A binder for this site must solve a mixed chemical problem: the surface is made of strands and loops, where nonpolar side chains lie among charges and backbone groups that give up water only at a cost. The target is a cholesterol transport system auxiliary component from Devosiaceae, possibly a single domain of it, and the binder is a helical minibinder of 89 residues.

Target sequence: MNKTRRAFLAAGASGLALTLAGCFGGRPPITFDLDSVNHSPLSRRSSRVVVITLPKTVQTFDSQRVVVREPGNILSYLPEAQWSDTLPRLVQTRMLQTFESSNFPNIGRPDDQLAVDVTLATEIRAFEIDVARGNIATVTMNAKLVDERRGRIFASKSFTAERAATMSPTAAPIAALDEALQDVMSQILVWTARTA

Starting binder: PSELERALAGGPAAVDNYDLYLHVLVGNHREERGRRLPPERRRAYERTLRAFERARERLERQRARGAPRAVYNATLREIHRLARELLAQ

Computed backbone of the complex, before any changes:
Amino acid sequence: MNKTRRAFLAAGASGLALTLAGCFGGRPPITFDLDSVNHSPLSRRSSRVVVITLPKTVQTFDSQRVVVREPGNILSYLPEAQWSDTLPRLVQTRMLQTFESSNFPNIGRPDDQLAVDVTLATEIRAFEIDVARGNIATVTMNAKLVDERRGRIFASKSFTAERAATMSPTAAPIAALDEALQDVMSQILVWTARTA
Amino acid sequence: PSELERALAGGPAAVDNYDLYLHVLVGNHREERGRRLPPERRRAYERTLRAFERARERLERQRARGAPRAVYNATLREIHRLARELLAQ
């Protein structure tokens, strides 16, 4: 562990300076992004000021790790892969970008110092590759709209999408998760525009 | 039939799915246990891990170029054997 880490002095100051733990047949993780959706402009748009909060989730999804579901409901991680940020932060950013690109007129974050009418509060329930089902990417998010003036939830809905992942190349499970997320974000966008 | 036998019988998609499953199992074993092996066992583990990775790369090339079923099935058997060897550590 820490005691077996050694820097190779002969290597100098390389950006790939390999610790002993990093040199043992392991490759550095590939960092993956997720895309926002360039949705067609909405035909119906809320005039209310909406903020998108950081998605809530359990510790399994609250990291940069790519989650895999194994047989027997065992949760593990895709080796040699990571998200570009923690998953909740990345999803919040892509949701915001998706709303902005659709010309949703009054969308922001909690810290934008807006007079907020509605909070779009979400929870990540699944964001995983299910290898027990033949490599199905599954994204499930719950969304709630909170009336900030009255302090109550006035709408709640669950959204899910699945995509089959191809195994070649190695990035295909990530692409399937990205497509499933884009589908879920599109559904949330349309629902929010109609409901808020 | 065993998980390997089902994959070998299930055609190229089943082979690819089982290959990913073994990749996940070995990767997590390496992170949880392989890094903590005593030095004398770690060298052997690393050699087997490199062989496992090379076999997986070979399977990927075989599948990409449309190799016959007998060829990529033989490679999947090798990947399975190497995975079992690693996971037993």

All structures and outcomes here are computed predictions, plausible but untested by experiment.

## L20F

Binder Leu20, in helix 2, rests against target Val131 and Asn135. What happens when it becomes phenylalanine?

The result is a large predicted gain, and this mutant becomes the running best. Phe20 keeps both contacts and also reaches target Leu78, Ile129 and Pro173. The broader ring probably fills a nonpolar hollow that leucine only partly covers.

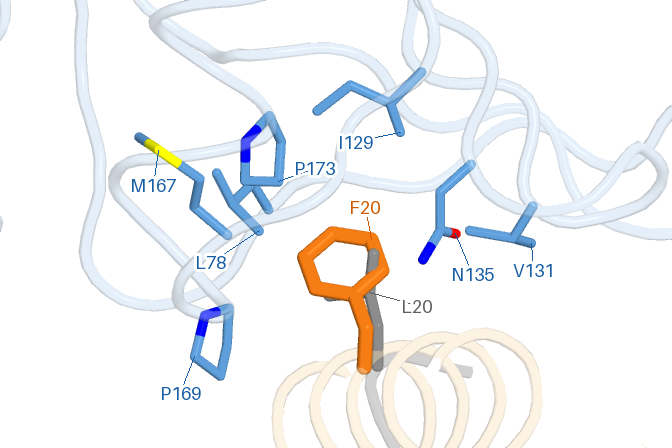
L20F with target Leu78, Ile129, Val131, Asn135 and Pro173, showing the old side chain in gray, the new one in orange and target residues in blue. The close-ups each come from a single predicted structure, whose polar contacts are dashed; the text counts only contacts that most of the models share.

## R35W

Binder Arg35, in helix 2, has no lasting contact with the target. How does tryptophan fare there?

The mutation is predicted to be neutral and is not kept. Trp35 finds no steady partner either, so its large ring appears to go unused.

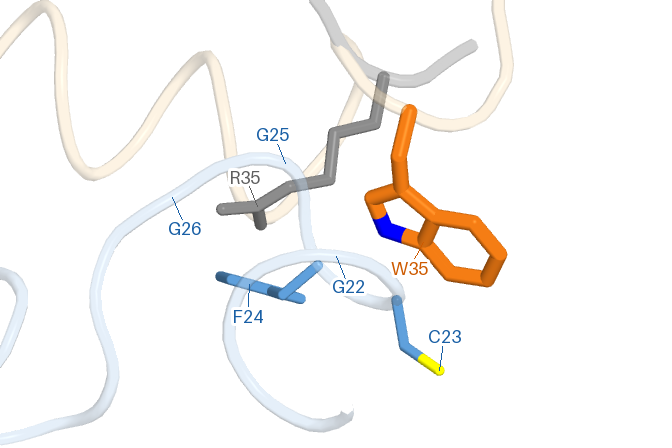
R35W beside the target stretch from Gly22 to Gly26.

## N28W, R35K, E53D

Binder Asn28 hydrogen-bonds to the backbone of target Tyr77, while binder Arg35 is free. In helix 3, binder Glu53 forms a salt bridge with target Arg27 and lies near the like charge of target Glu80. What follows from changing all three?

The combination is computed to be strongly unfavorable and is dropped. The mutant cannot be placed reliably on the target. Losing the backbone hydrogen bond is a plausible cause, but the three effects cannot be separated.

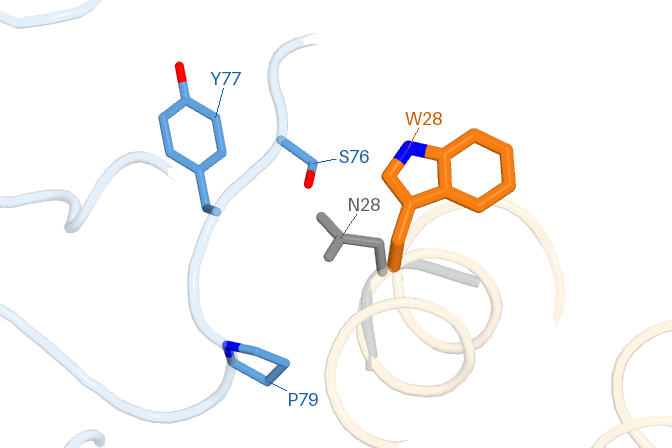
N28W, overlaid on the earlier pose, with target Ser76, Tyr77 and Pro79.

## L37F

Binder Leu37 sits in a loop without a steady target partner. Does phenylalanine make a difference?

Essentially none is predicted, and leucine stays. Phe37 also makes no stable contact, presumably because it lies outside the interface.

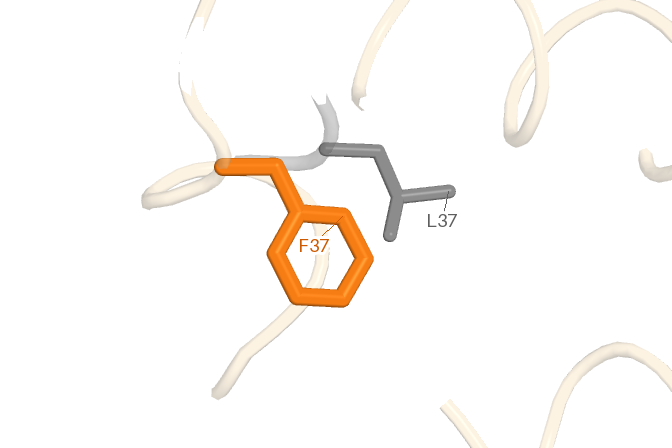
L37F, with no target residue near enough to draw.

## R35H

Binder Arg35 is still unengaged. What does the smaller, mostly uncharged histidine do in its place?

The computed effect is neutral, so the running best stands. Like tryptophan, His35 gains no regular contact, suggesting that this position contributes little.

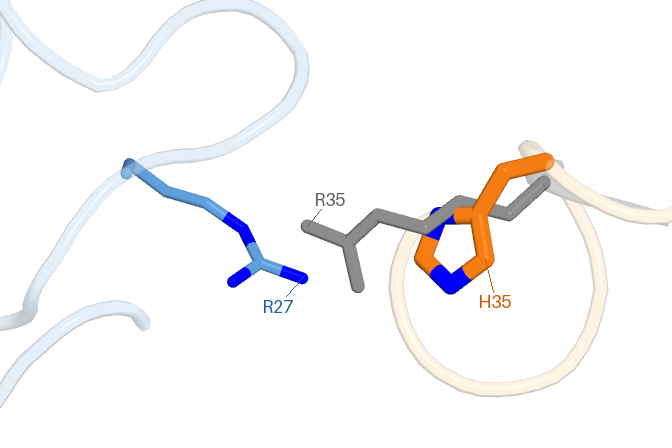
R35H with target Arg27, the old binder overlaid on the new pose.

## Y21T

Binder Tyr21, in helix 2, lies against target Pro71 and Val131. What is the effect of threonine?

A predicted loss follows, and tyrosine is retained. Thr21 holds no steady contact and the binder shifts. Binder Asn17 leaves target Gly134, binder Phe20 leaves target Asn135, and binder Arg30 loses a salt bridge to target Glu80. Threonine is probably too short to replace a ring that helps set the binder's position.

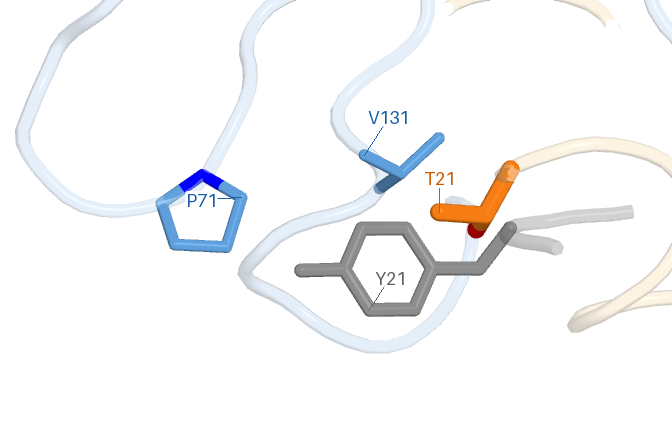
Y21T with target Pro71 and Val131.

## N17H, F20M, R35Q

Binder Asn17 touches target Gly134 and hydrogen-bonds to target Asn135. Further along helix 2, Phe20 occupies its nonpolar hollow and Arg35 is free. How does this triple mutant compare?

It is predicted to be highly deleterious and is discarded. No dependable binding arrangement emerges. Histidine may disrupt the hydrogen bond, and flexible methionine may fill the hollow less well than a ring, though neither is tested alone.

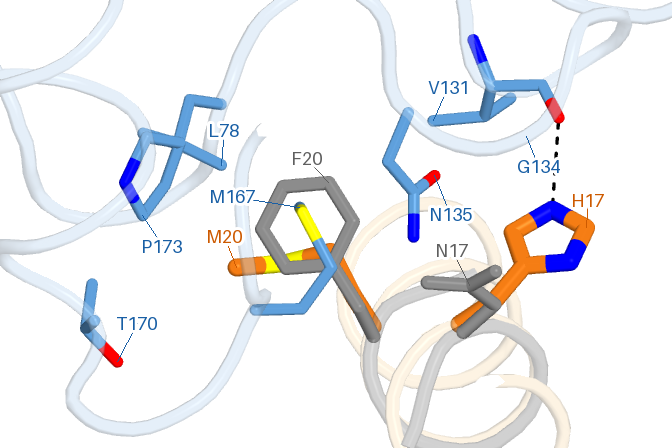
F20M and N17H with target Leu78, Val131, Gly134, Asn135 and Pro173.

## N28T

Binder Asn28, in helix 2, bonds to the backbone of target Tyr77. What happens with threonine, another polar residue?

The predicted loss is large, so asparagine stays. Thr28 lacks the hydrogen bond and only grazes target Ser76. Polarity alone seems insufficient: the target backbone probably requires the reach and geometry of the asparagine amide, which would also fit the earlier result with tryptophan.

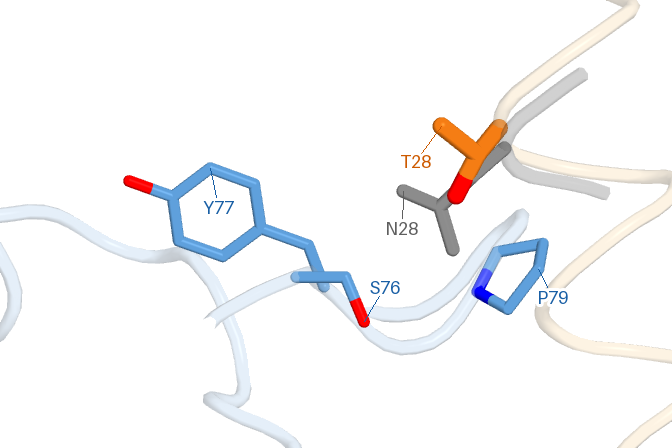
N28T with target Ser76, Tyr77 and Pro79.

## E31R, E53Q, E60R

Binder Glu31 and Glu53 form salt bridges with target Arg65 and Arg27, respectively, and binder Glu60 brushes target Ser168. What comes of reversing two charges and removing another?

This is computed to be very unfavorable, and the glutamates remain. The mutant has no well-defined position on the target. Repulsion between binder Arg31 and target Arg65 may contribute, as may the loss of both ion pairs, but no single mutation can be blamed.

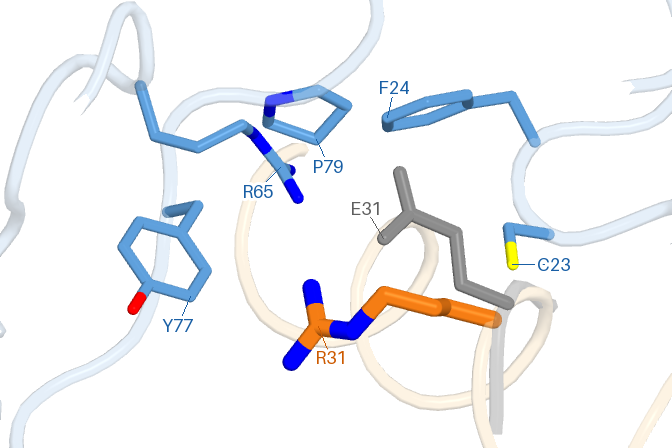
E31R, overlaid on the earlier pose, with target Phe24, Arg65, Tyr77 and Pro79.

## E3F

Binder Glu3, in helix 1, makes no lasting target contact. How does phenylalanine fare here?

It is predicted to be beneficial and joins L20F in the running best. Phe3 settles against target Pro71 and Val131, probably extending the nonpolar cover provided by binder Tyr21. New hydrogen bonds link binder Asn17 to the backbone of target Val131 and binder Glu60 to target Ser168. Binder Glu53 also no longer sits close to target Glu80, so part of the benefit may be indirect.

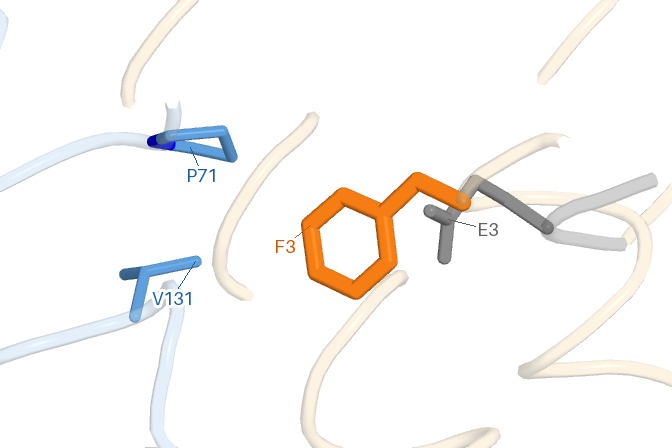
E3F with target Pro71 and Val131.

## H23L, V24M, R42F

Binder His23 and Val24 both touch target Pro79, and the valine also meets target Val68. Binder Arg42, in helix 3, has no steady partner. What do three nonpolar replacements bring?

They bring a large predicted loss and are not carried forward. The binder's placement becomes uncertain. Methionine may be too long for the space that valine fills, although either of the other mutations could be responsible.

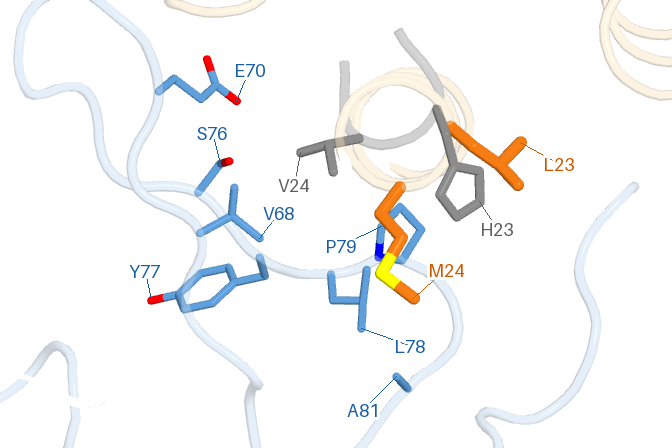
V24M and H23L, overlaid on the earlier pose, with target Val68, Leu78 and Pro79.

## D16N, L25F, E46K

Binder Asp16 lightly touches target Asn135 and Met167, binder Leu25 skims target Glu70, and binder Glu46 lies against target Phe24. How do the three mutations act together?

The mutant is predicted to be strongly deleterious and is set aside. Binder Asn16 still grazes target Met167, binder Phe25 grazes target Glu70, and binder Lys46 has no stable contact. Losing the contact with target Phe24 or adding net positive charge could matter, but these modest contact changes leave the size of the loss unexplained.

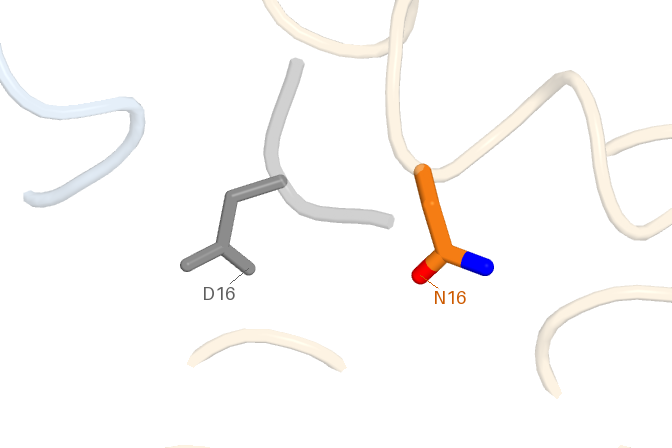
D16N, the old binder overlaid on the new pose, with no target residue near enough to draw.

## Y21V

Binder Tyr21 now contacts target Glu70, Pro71 and Val131. What happens with nonpolar valine?

Valine is computed to be highly unfavorable, and the running best is unchanged. No trustworthy complex is obtained. Valine and threonine are both short and branched near the backbone, so they probably lack the ring's reach and may also suit the helix poorly.

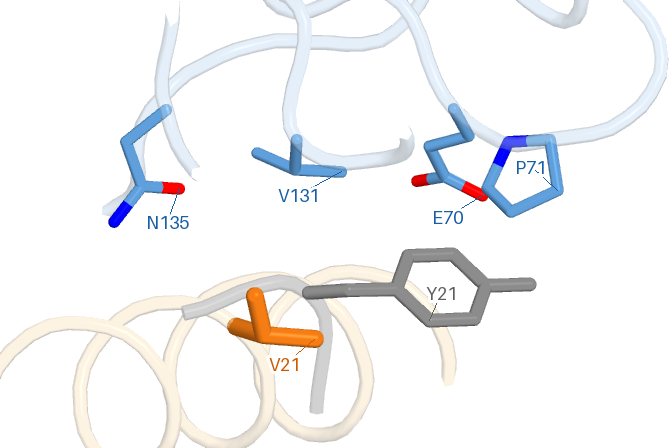
Y21V with target Glu70, Pro71, Val131 and Asn135.

## D16L

Binder Asp16, in helix 2, makes only glancing contact with target Asn135 and Met167. What does leucine do there?

A large loss is predicted, so aspartate is kept. The mutant has no clear placement on the target, which the light original contacts do not explain. The negative charge may matter, since the earlier mutant containing D16N also lacks it.

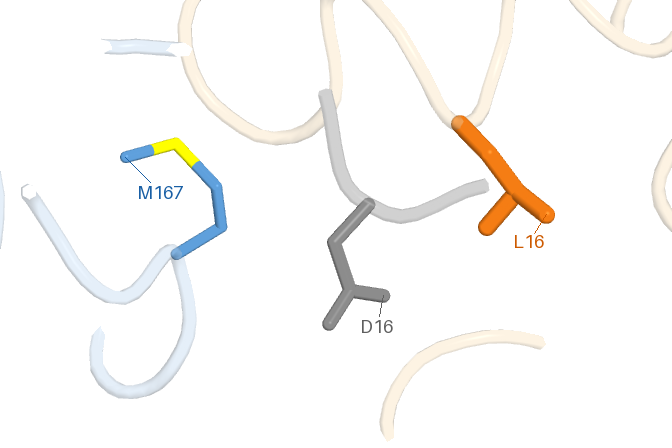
D16L, overlaid on the earlier pose, with target Met167.

## H23Y, R35L, A64E

Binder His23 rests on target Pro79, binder Arg35 now brushes target Phe24 and Gly26, and binder Ala64, in helix 3, is unengaged. How does this combination compare?

It gives a predicted gain, and all three mutations enter the running best. Tyr23 keeps the packing against target Pro79 and adds a hydrogen bond to its backbone, while binder Leu35 and Glu64 have no steady partners. Tyrosine is the likeliest contributor, though no mutant isolates it.

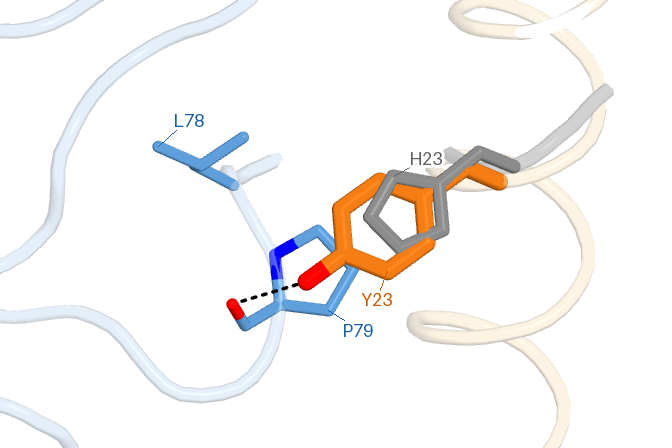
H23Y with target Leu78 and Pro79.

## What the target asks of a binder

The best design overall carries E3F, L20F, H23Y, R35L and A64E. It shows a large predicted gain over the start, and its interface is modelled with confidence.

Final binder: PSFLERALAGGPAAVDNYDFYLYVLVGNHREERGLRLPPERRRAYERTLRAFERARERLERQRERGAPRAVYNATLREIHRLARELLAQ

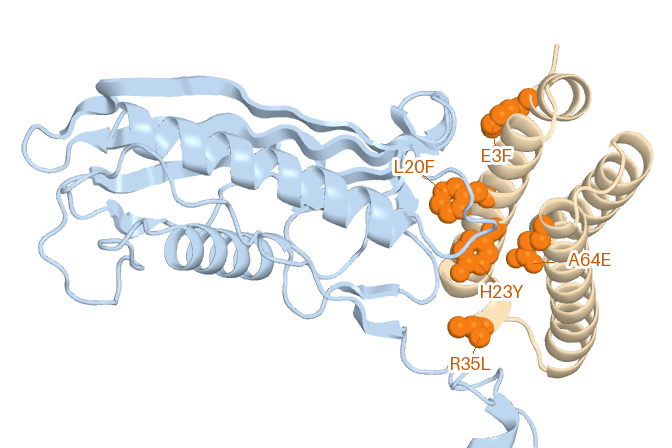
The final complex, with the target in pale blue, the binder in pale orange and side chains that differ from the start as orange spheres.

The predictions favor an interface carried by binder helix 2, with aromatic rings on the target's nonpolar patches. Binder Phe20 sits among target Val68, Leu78, Ile129, Val131 and Pro173, while binder Tyr21 and Phe3, the latter from helix 1, cover target Pro71 and Val131. Well-placed polar groups complete the fit, most clearly binder Asn28 on the backbone of target Tyr77. Combined mutations give less direct support for the binder's hydrogen-bonding Asn17 and Tyr23, its compact Val24, and its acidic Glu31 opposite target Arg65.

The predictions disfavor short, branched residues at binder positions 21 and 28, replacement of Asp16, and combinations that trade interface acids for positive charges. Aromatic rings at binder positions 35 and 37 bring no expected benefit: a ring appears useful only where it can reach a matching surface.